# Tuning an antibody Fv against the archaeal endoribonuclease Cas2

The target is the CRISPR-associated endoribonuclease Cas2 from a Thermoplasmatota archaeon, and the binder is an antibody Fv.

Target sequence: MYVVVVYDADSHEREIIRAILMRRLHWIQNSVFAGEVTQVAAKDLRDSLTKFVQESKVTFWMFDRKPDTFQIGTQDDEESIFM

Starting binder, heavy and light variable domains: VH: EVQLVESGGGLVQPGGSLRLSCAASGFTISSDDIHWVRQAPGKGLEWVAVIYLGVGRTAYADSVKGRFTISADTSKNTAYLQMNSLRAEDTAVYYCARDSSSSLRGFDYWGQGTLVTVSS VL: DIQMTQSPSSLSASVGDRVTITCRASQDISDFLAWYQQKPGKAPKLLIYSASSLQSGVPSRFSGSGSGTDFTLTISSLQPEDFATYYCQQTLKPPFTFGQGTKVEIK

In silico complex, binder last:
């Protein structure tokens, strides 16, 4: 399955959300991760975030396969999100 | 039975190169994170590198960044650590270890280790 | 980088004693903390994950507590087979740093 995760978080919970998502998903842009995952991995991501997210909003868009995607604008360097 | 078996250790001169292998059995590495951890003789554990196999993302300890490269061949169920520009302080037992796909739990399985000695 | 500081560096205790080892993180790591046991000549073994969860097959005399920056591993009744070095590790983000280790010696 293909998953897109979008979140709105403050600085504390943002770090935890990023740490969990970066293990399984590609960074797309600020607050957006996406990638191909198994159903087990998707459930584990939701369970992990549910445990730690108290005040943030995290939305999972789940698809049977990767949707057609177009990106407009300058691409960011993925490494910048880990500094 | 989950097993990790390291190989490729040995004696190498400073500035030399060595490639370590971590052969996995009992699970498919494509869904897990594979780490390298080293331990210098008589010293503690030092984390070295990770590969997140689902996305191909890697990270390195500052002490090895630019000299070591972690990689994997999922068709062989094997991870690798390419070590270049080796130094005396790289002398250690090198372990590979698994972090399961879901957990942020740390390393539930470790190999037996392979000794790398960097000496003139 | 997140620094992990263990205390004490070593200790001696008798069989049956209660042993505590502490670990402090240089920043908040929530409960992303693991404890390992390593015996001489062997690979480390995971004891505790997520600060307080007991790994399968680990005796119940081992327990972990703490959250944020301060963590404790407790052995409620030390056994002869518990002679080992113990390490904490933060599991939040790379570099996944270890503490310096605590050597436990049985009298």
């Amino acid at each position: 399955m293909y998953v897109v995760v979008v979140y709105d978080a403050d600085s504390h919970e943002r770090e935890i959300i990023r740490a969990i998502l970066m293990r399984r998903l590609h960074w797309i842009q600020n607050s957006v991760f996406a990638g191909e995952v198994t159903q087990v991995a998707a459930k584990d991501l939701r369970d992990s975030l549910t445990k730690f997210v108290q005040e943030s909003k995290v939305t999972f868009w789940m698809f049977d396969r990767k949707p057609d995607t177009f990106q407009i604008g300058t691409q960011d360097d993925e490494e910048s999100i880990f500094m | 039975e989950v097993q990790l078996v390291e190989s490729g250790g040995g004696l190498v001169q400073p500035g030399g190169s060595l490639r370590l292998s971590c052969a996995a059995s009992g699970f498919t590495i494509s869904s897990d994170d594979i780490h390298w951890v080293r331990q210098a003789p008589g010293k503690g554990l030092e984390w070295v590198a990770v590969i997140y196999l689902g996305v191909g993302r890697t990270a390195y300890a500052d002490s090895v960044k630019g000299r070591f490269t972690i990689s994997a061949d999922t068709s062989k169920n094997t991870a690798y650590l390419q070590m270049n520009s080796l130094r005396a302080e790289d002398t250690a037992v090198y372990y590979c270890a698994r972090d399961s796909s879901s957990s942020l739990r740390g390393f539930d399985y470790w190999g037996q280790g392979t000794l790398v000695t960097v000496s003139s | 980088d997140i620094q992990m500081t263990q205390s004490p560096s070593s200790l001696s205790a008798s069989v049956g004693d209660r042993v505590t080892i502490t670990c402090r993180a240089s920043q908040d790591i929530s409960d992303f903390l693991a404890w390992y046991q390593q015996k001489p000549g062997k690979a480390p073994k995971l004891l505790i994950y997520s600060a307080s969860s007991l790994q399968s097959g680990v005796p119940s005399r081992f327990s972990g507590s703490g959250s944020g920056t301060d963590f404790t591993l407790t052995i409620s009744s030390l056994q002869p087979e518990d002679f080992a070095t113990y390490y904490c590790q933060q599991t939040l983000k790379p570099p996944f740093t270890f503490g310096q280790g605590t050597k436990v010696e049985i009298k």

Residues are numbered sequentially along each chain. Nothing here was measured: the structures are computed, and each effect comes from comparing the interface scores a structure prediction model gives.

## Trial 1: heavy Y52Q + heavy S100Q

Heavy Y52Q in CDR-H2 and heavy S100Q in CDR-H3 are together predicted to be harmful. In the starting design, heavy Tyr52 lies against target Arg23, while heavy Ser100 only grazes target Arg24. The new Gln52 hydrogen-bonds to the backbone of Arg23 instead, and Gln100 finds no lasting partner. A likely reason is that Gln lacks the aromatic ring that Tyr lays on the long Arg side chain. The starting design stays the template.

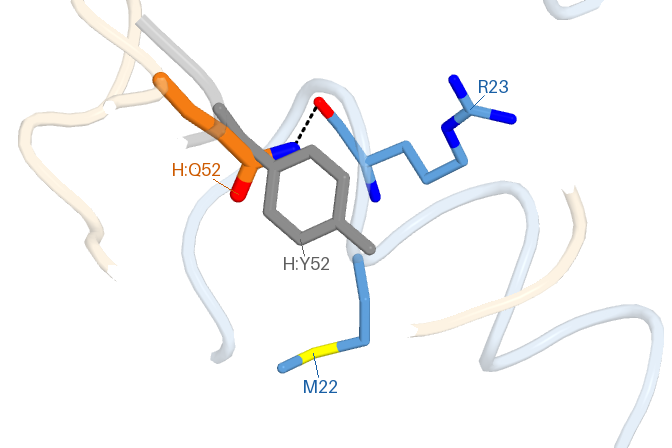
Close-up of heavy Y52Q, with the old side chain in gray, the new one in orange, and target residues Met22 and Arg23 in blue. In every panel, a dashed line is a polar contact in that particular model; the discussion ignores those that don't recur across predictions.

## Trial 2: heavy L104M + light K93I

Heavy L104M in CDR-H3 and light K93I in CDR-L3 come out ahead in the prediction. Heavy Leu104 touches target Arg23; Met104 keeps that contact and adds target Ile20. Light Lys93 forms a salt bridge with target Glu15, which Ile93 gives up to sit against Glu15 and Ala19. Light Phe32 also gains Ser48, and light Leu92 gains Phe52. The added nonpolar contact on the target helix probably outweighs the lost charge pair, though the two mutations are not separated. Both are carried into the new template.

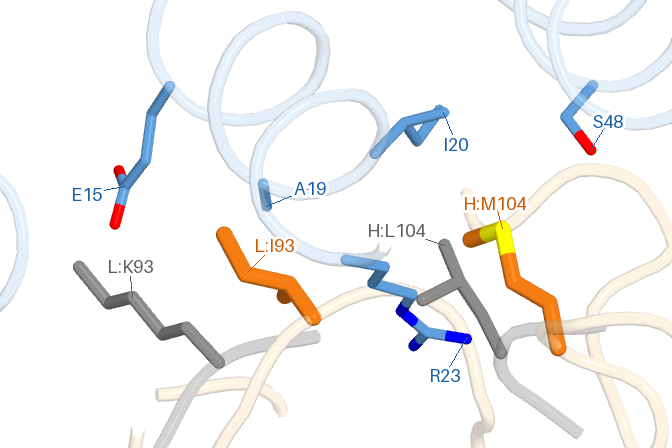
Close-up of heavy L104M and light K93I, with target residues Glu15, Ala19, Ile20, Arg23 and Ser48.

## Trial 3: heavy S103D + heavy M104D

Heavy S103D and heavy M104D, neighbors in CDR-H3, are predicted to be neutral overall. Ser103 brushes target Arg23, Arg24 and Asp44; Asp103 keeps only a slight touch on Asp44. Asp104 trades Met104's contacts with Ile20 and Arg23 for a salt bridge with Arg23, but it also puts a negative charge near Asp44. Heavy Asp33 gains a salt bridge with Arg23, while light Thr91 and Phe96 lose their contacts with that residue. Gains and losses around Arg23 may simply cancel. The template is unchanged.

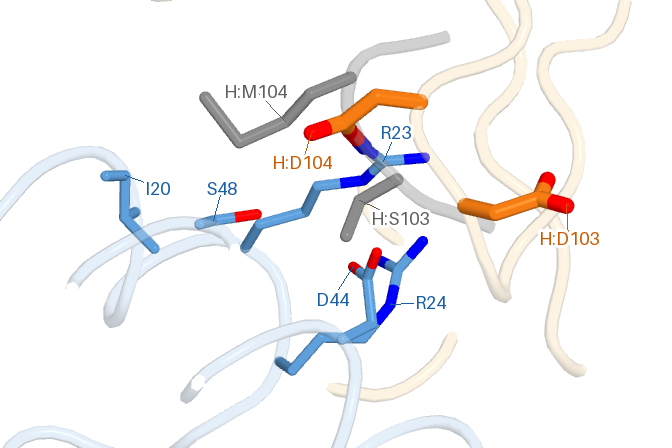
Close-up of heavy S103D and heavy M104D, with target residues Ile20, Arg23, Arg24, Asp44 and Ser48.

## Trial 4: heavy D33W + heavy R57E + light F96L

With heavy D33W, heavy R57E and light F96L, predicted affinity is far lower. The binder also settles in a different pose, so contacts cannot be matched one to one. In the template, heavy Asp33 pairs with target Arg24, heavy Arg57 reaches Met22, Leu25 and Glu78, and light Phe96 lies on Arg23. In the new pose, Trp33 sits against Arg18, Met22 and Trp27, Glu57 pairs with Arg18 and touches Trp27, and Leu96 has no steady contact. Losing the acid that faces Arg24 may contribute. None of the three is kept.

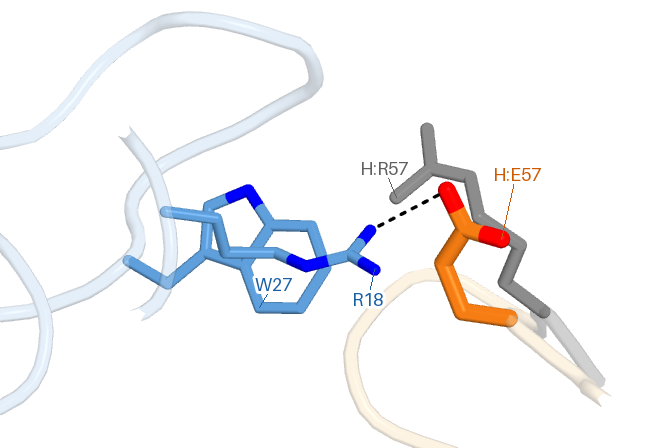
Close-up of heavy R57E, with the old binder laid onto the new pose and target residues Arg18 and Trp27 drawn.

## Trial 5: heavy D99N + light L92F

The pair heavy D99N in CDR-H3 and light L92F in CDR-L3 is predicted to be deleterious. Heavy Asp99 holds target Arg23 in a salt bridge; Asn99, similar in size but uncharged, only skims it. Light Leu92 nestles against Ile16, Ile20 and Phe52, and its backbone hydrogen-bonds to Arg23. Phe92 keeps Ile16 and adds Glu15 and Ala19, but loses the rest. The missing negative charge opposite Arg23 is a plausible cause, with the share of each mutation unknown. The template stands.

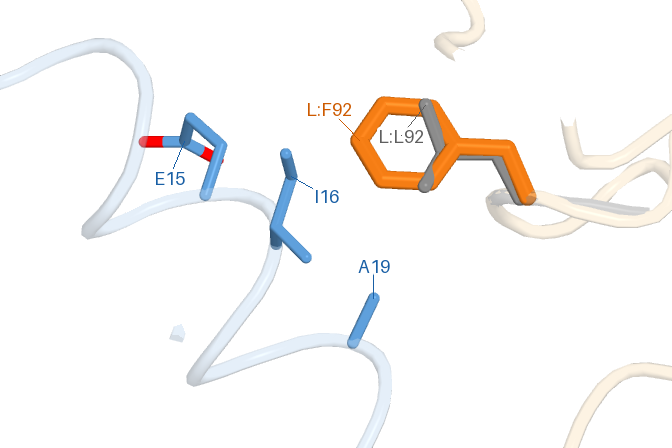
Close-up of light L92F, with the old binder laid onto the new pose and target residues Glu15, Ile16 and Ala19 drawn.

## Trial 6: heavy S31D + heavy S103N + heavy M104F + light F32Y

Heavy S31D, S103N and M104F with light F32Y make no real difference to predicted affinity. Heavy residue 31 touches nothing before or after. Asn103 gains a hydrogen bond to target Arg24 and rests on Arg24 and Asp44, and Phe104 adds Ser48 to Met104's contacts with Ile20 and Arg23. In CDR-L1, Tyr32 adds a hydrogen bond to Ser48 and contact with Phe52, while light Asp31 drops Lys51. The contacts mostly grow, so they do not explain the flat result. The template remains as it was.

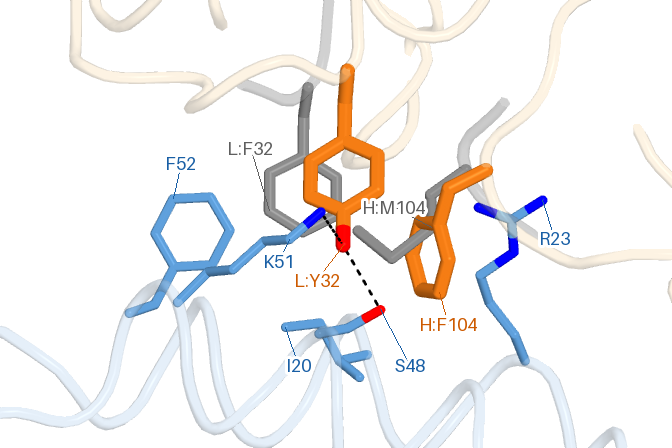
Close-up of light F32Y and heavy M104F, with target residues Ile20, Arg23, Ser48, Lys51 and Phe52.

## Trial 7: heavy Y52F + heavy R57G + heavy T58V

Three CDR-H2 mutations, heavy Y52F, R57G and T58V, come out behind in the prediction. Phe52 keeps Tyr52's contact with target Arg23 and adds Met22, and Val58 gains a light touch on Met22 and Phe82. Arg57, however, hydrogen-bonds to the backbone of Met22 and Leu25 and pairs with Glu78, and Gly57 does none of this. Heavy Asp33 also loses its salt bridge with Arg24. Since Gly has no side chain to reach the target, position 57 is the likeliest weak point. The mutations are dropped.

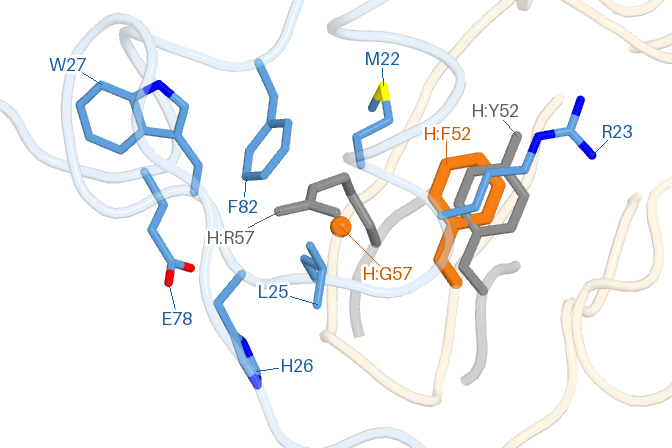
Close-up of heavy Y52F and heavy R57G, with target residues Met22, Arg23, Leu25, His26, Trp27, Glu78 and Phe82.

## Trial 8: heavy D99Y + light I93F

Heavy D99Y and light I93F together are predicted to be harmful. Tyr99 still engages target Arg23, by a hydrogen bond and by contact, but the salt bridge made by Asp99 is gone. Light Phe93 covers Glu15, Ala19 and also Ile16, yet nearby light Leu92 loses Phe52 and light Phe32 swaps Ser48 for Ile20. As with Asn at position 99, an uncharged residue cannot match Asp's charge against Arg23, which may explain part of the drop. The template does not change.

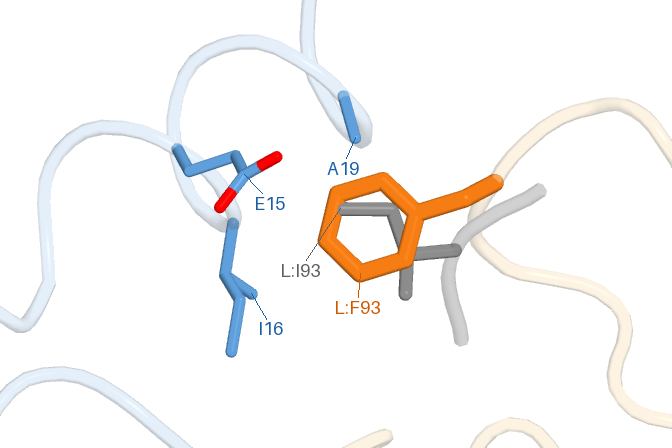
Close-up of light I93F, with target residues Glu15, Ile16 and Ala19.

## Trial 9: heavy R57Q + heavy S103I + light F32V

Predicted affinity is higher with heavy R57Q, heavy S103I and light F32V. Gln57 gives up Arg57's salt bridge with target Glu78 but hydrogen-bonds to the backbone of Met22, Leu25 and Trp27. Ile103 settles against Asp44, which Ser103 merely brushed. Light Val32 moves from Ser48 and Lys51 to Phe52. Some contacts with Arg23, from light Thr91 and Phe96, are lost. Gln's ability to hydrogen-bond without carrying a charge may suit this stretch of backbone, but the trial does not isolate it. All three mutations enter the template.

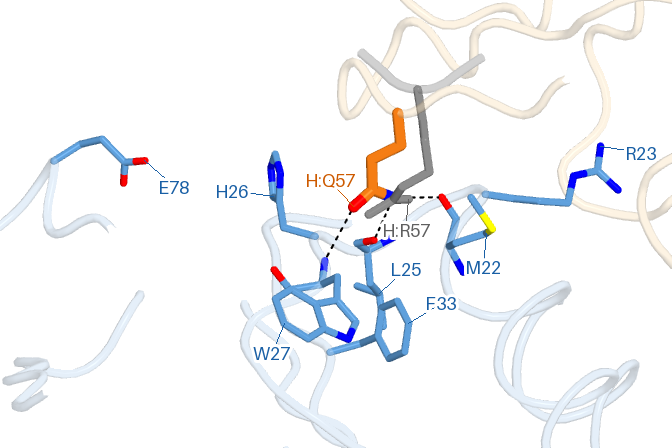
Close-up of heavy R57Q, with target residues Met22, Arg23, Leu25, His26, Trp27, Phe33 and Glu78.

## Trial 10: heavy V55G + heavy I103D + light D28N + light V32L

The set heavy V55G, heavy I103D, light D28N and light V32L is predicted to be strongly deleterious. Heavy Val55 covers target Arg24, Leu25 and His26; Gly55 offers only a backbone hydrogen bond to His26. Asp103 barely meets Asp44, where Ile103 had sat firmly. Light residues 28 and 32 touch Phe52 much as before. Heavy Asp33 loses Arg24, and Gln57 loses two of its three backbone partners. The loss of nonpolar side chains at 55 and 103 probably matters, in unknown proportion. The template holds.

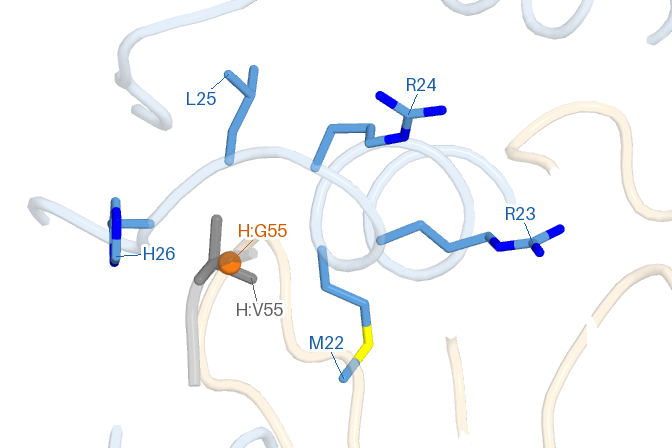
Close-up of heavy V55G, with target residues Met22, Arg23, Arg24, Leu25 and His26.

## Trial 11: heavy T58V + light S30G

Heavy T58V in CDR-H2 and light S30G in CDR-L1 are predicted to be harmless, with no clear gain either. Heavy Thr58 scarcely reaches target Met22, and Val58 adds only a faint touch on Met83. Light Ser30 rests on Phe52, a contact that shrinks to a graze with Gly30. Both positions seem to lie at the margin of the interface, where small changes in size count for little. Neither mutation is adopted.

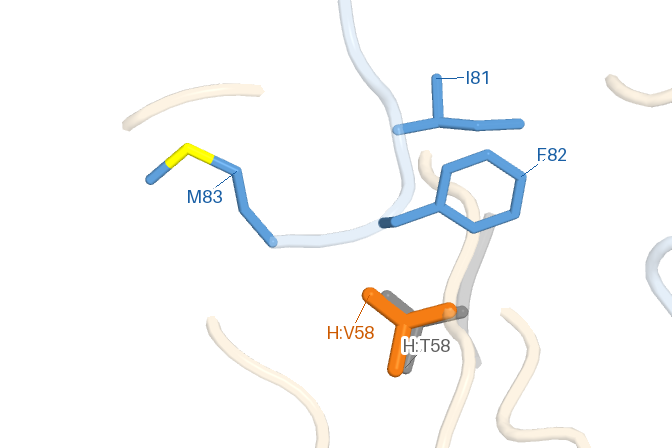
Close-up of heavy T58V, with target residues Ile81, Phe82 and Met83.

## Trial 12: heavy S31D + heavy D32Y + heavy G54S + light D28Y

Heavy S31D, D32Y and G54S plus light D28Y are predicted to be beneficial. Heavy residues 31 and 32 have no steady target contact before or after, and Ser54 only skims Arg23 and Arg24. The clearest direct change is light Tyr28, which lies on target Phe52 where Asp28 hardly met it. Heavy Ile103 also gains Arg24 and Leu45, while heavy Met104 loses Arg23. An aromatic ring suits Phe52 better than a charged Asp, a reasonable but unisolated explanation. All four mutations join the template.

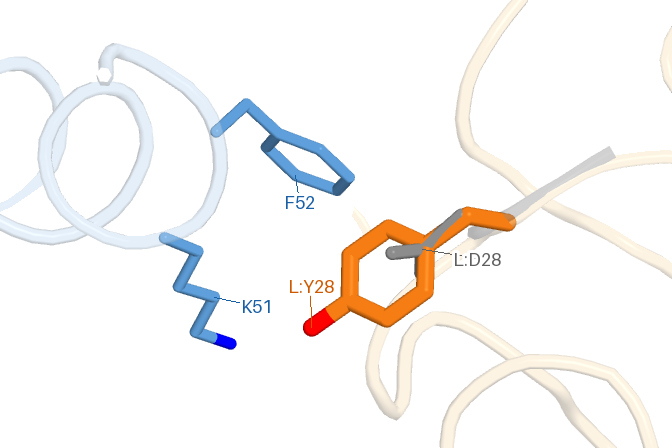
Close-up of light D28Y, with target residues Lys51 and Phe52.

## Trial 13: heavy Y52I + heavy S54W + heavy M104Y

Heavy Y52I, S54W and M104Y leave predicted affinity far lower. Ile52 keeps target Arg23 but exchanges Met22 for Phe82. Trp54 hydrogen-bonds to the backbone of Glu36, and Tyr104 hydrogen-bonds to Ser48 and touches Lys51, though it leaves Ile20. Meanwhile, heavy Gln57 loses all three of its hydrogen bonds to the target backbone. That loss may outweigh the new polar contacts, but which mutation causes it is unclear. The template is retained.

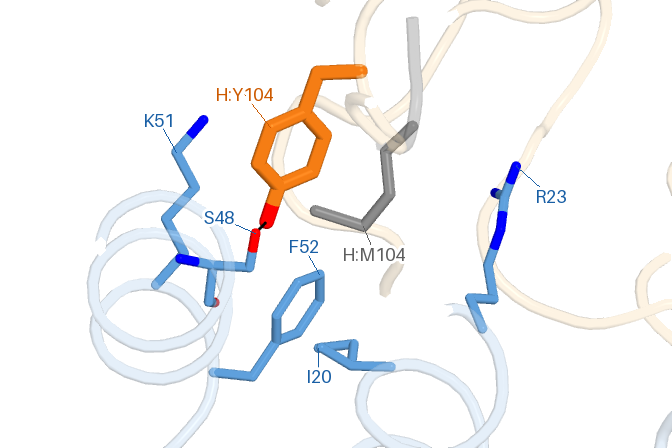
Close-up of heavy M104Y, with target residues Ile20, Arg23, Ser48, Lys51 and Phe52.

## Trial 14: heavy D33Q + heavy S101Y + heavy I103M

Heavy D33Q, S101Y and I103M come out far behind in the prediction. Asp33 pairs with target Arg24, whereas Gln33 just grazes Arg23. Ser101 gives a backbone hydrogen bond to Arg24; Tyr101 instead lays its side chain on Arg24 and Ala41. Met103 reaches Ile20 and Arg23 but leaves Arg24, Asp44 and Leu45, and heavy Met104 loses Ile20. Gln is neutral and cannot replace the charge pairing of Asp33, one probable factor among three. Nothing is carried forward.

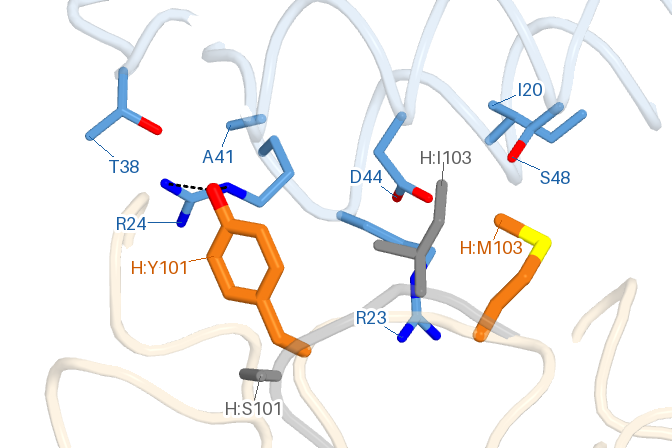
Close-up of heavy S101Y and heavy I103M, with target residues Ile20, Arg23, Arg24, Thr38, Ala41, Asp44 and Ser48.

## Trial 15: heavy S102P + light Y28L + light I29Y

Heavy S102P, light Y28L and light I29Y are together predicted to be very harmful. Heavy residue 102 skims target Asp44 either way. In CDR-L1, Tyr28 lies on Phe52 and Ile29 brushes it, but neither Leu28 nor Tyr29 makes a steady contact. Across the interface, heavy Ile103 loses Arg24 and Leu45, and heavy Met104 loses Ser48. Leu has no aromatic ring to offer Phe52, which may account for some of the drop. The template is kept.

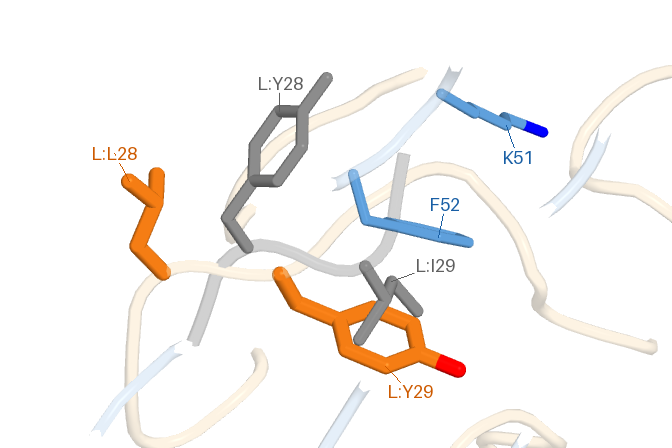
Close-up of light Y28L and light I29Y, with target residues Lys51 and Phe52.

## Trial 16: heavy Y52N + heavy I103R + light S30G + light D31P

Heavy Y52N and I103R with light S30G and D31P bring a large fall in predicted affinity, and the pose shifts. Asn52 hydrogen-bonds to the backbone of target Arg23 but no longer covers Met22 and Arg23. Arg103 forms a salt bridge with Asp44 yet abandons Arg23, Arg24 and Leu45. Pro31 cannot keep Asp31's salt bridge with Lys51, and heavy Gln57 trades its backbone partners for Ser80. A positive charge at 103 may sit poorly near two target arginines. The template survives intact.

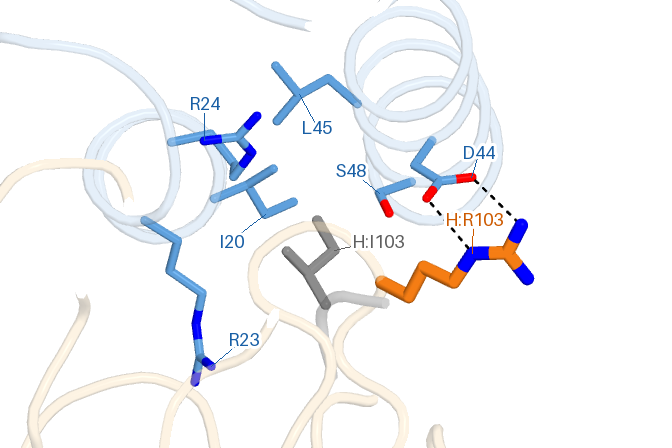
Close-up of heavy I103R, with target residues Ile20, Arg23, Arg24, Asp44, Leu45 and Ser48.

## Trial 17: light S30T + light L92Q

Light S30T and light L92Q are predicted to be severely deleterious. Thr30 leaves target Phe52 for a faint touch on Lys51. Gln92 merely grazes Ile16, where Leu92 covers Ile16, Ile20 and Phe52 and hydrogen-bonds through its backbone to Arg23. Heavy Ile103 also loses Arg23, Arg24 and Leu45. A polar Gln is probably a poor match for the nonpolar surface that Leu92 fills. The template from Trial 12 is therefore the last one standing.

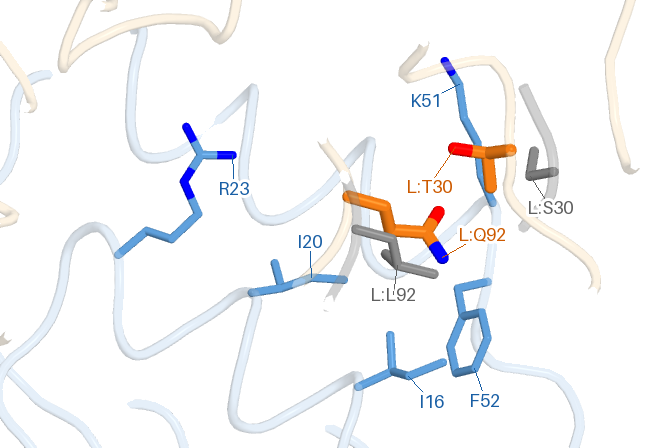
Close-up of light S30T and light L92Q, with target residues Ile16, Ile20, Arg23, Lys51 and Phe52.

## The final design

The best design carries heavy S31D + D32Y + G54S + R57Q + S103I + L104M and light D28Y + F32V + K93I. Its predicted affinity is far higher than the starting design's.

Final binder, heavy and light variable domains: VH: EVQLVESGGGLVQPGGSLRLSCAASGFTISDYDIHWVRQAPGKGLEWVAVIYLSVGQTAYADSVKGRFTISADTSKNTAYLQMNSLRAEDTAVYYCARDSSSIMRGFDYWGQGTLVTVSS VL: DIQMTQSPSSLSASVGDRVTITCRASQYISDVLAWYQQKPGKAPKLLIYSASSLQSGVPSRFSGSGSGTDFTLTISSLQPEDFATYYCQQTLIPPFTFGQGTKVEIK

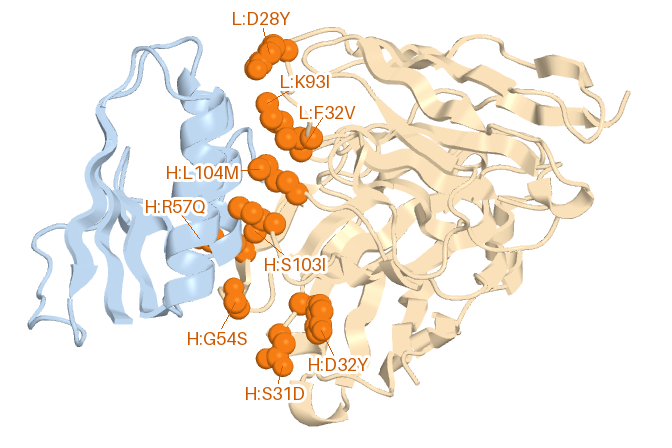
The whole final complex, with the target in pale blue, the binder in pale orange, and the side chains that differ from the start as orange spheres.

## What this target wants from a binder

The predictions favor negative charge facing the target's Arg23 and Arg24. Heavy Asp33 and Asp99 supply it, and every uncharged replacement tried there sits in a set that fares worse. Heavy Tyr52 is best left alone, since Gln, Phe, Ile and Asn all appear in losing sets. At heavy 57, a neutral Gln that hydrogen-bonds to the target backbone is favored, while Gly and Glu are to be avoided. Heavy Val55 appears useful as a nonpolar cover for Leu25 and its neighbors.

In CDR-H3, Ile is favored at heavy 103: Asp, Met and Arg in its place all come with large losses. Met suits heavy 104, although Asp and Phe were tolerated there in mixed sets.

The light chain works best with nonpolar side chains of moderate size along the target helix: Leu at 92 and Ile at 93, with Phe unfavorable at both and Gln at 92. Tyr28 and Val32 address Phe52, and Asp31 pairs with Lys51. Most mutations were tested in company, so these preferences are the predictions' best hints, not isolated effects.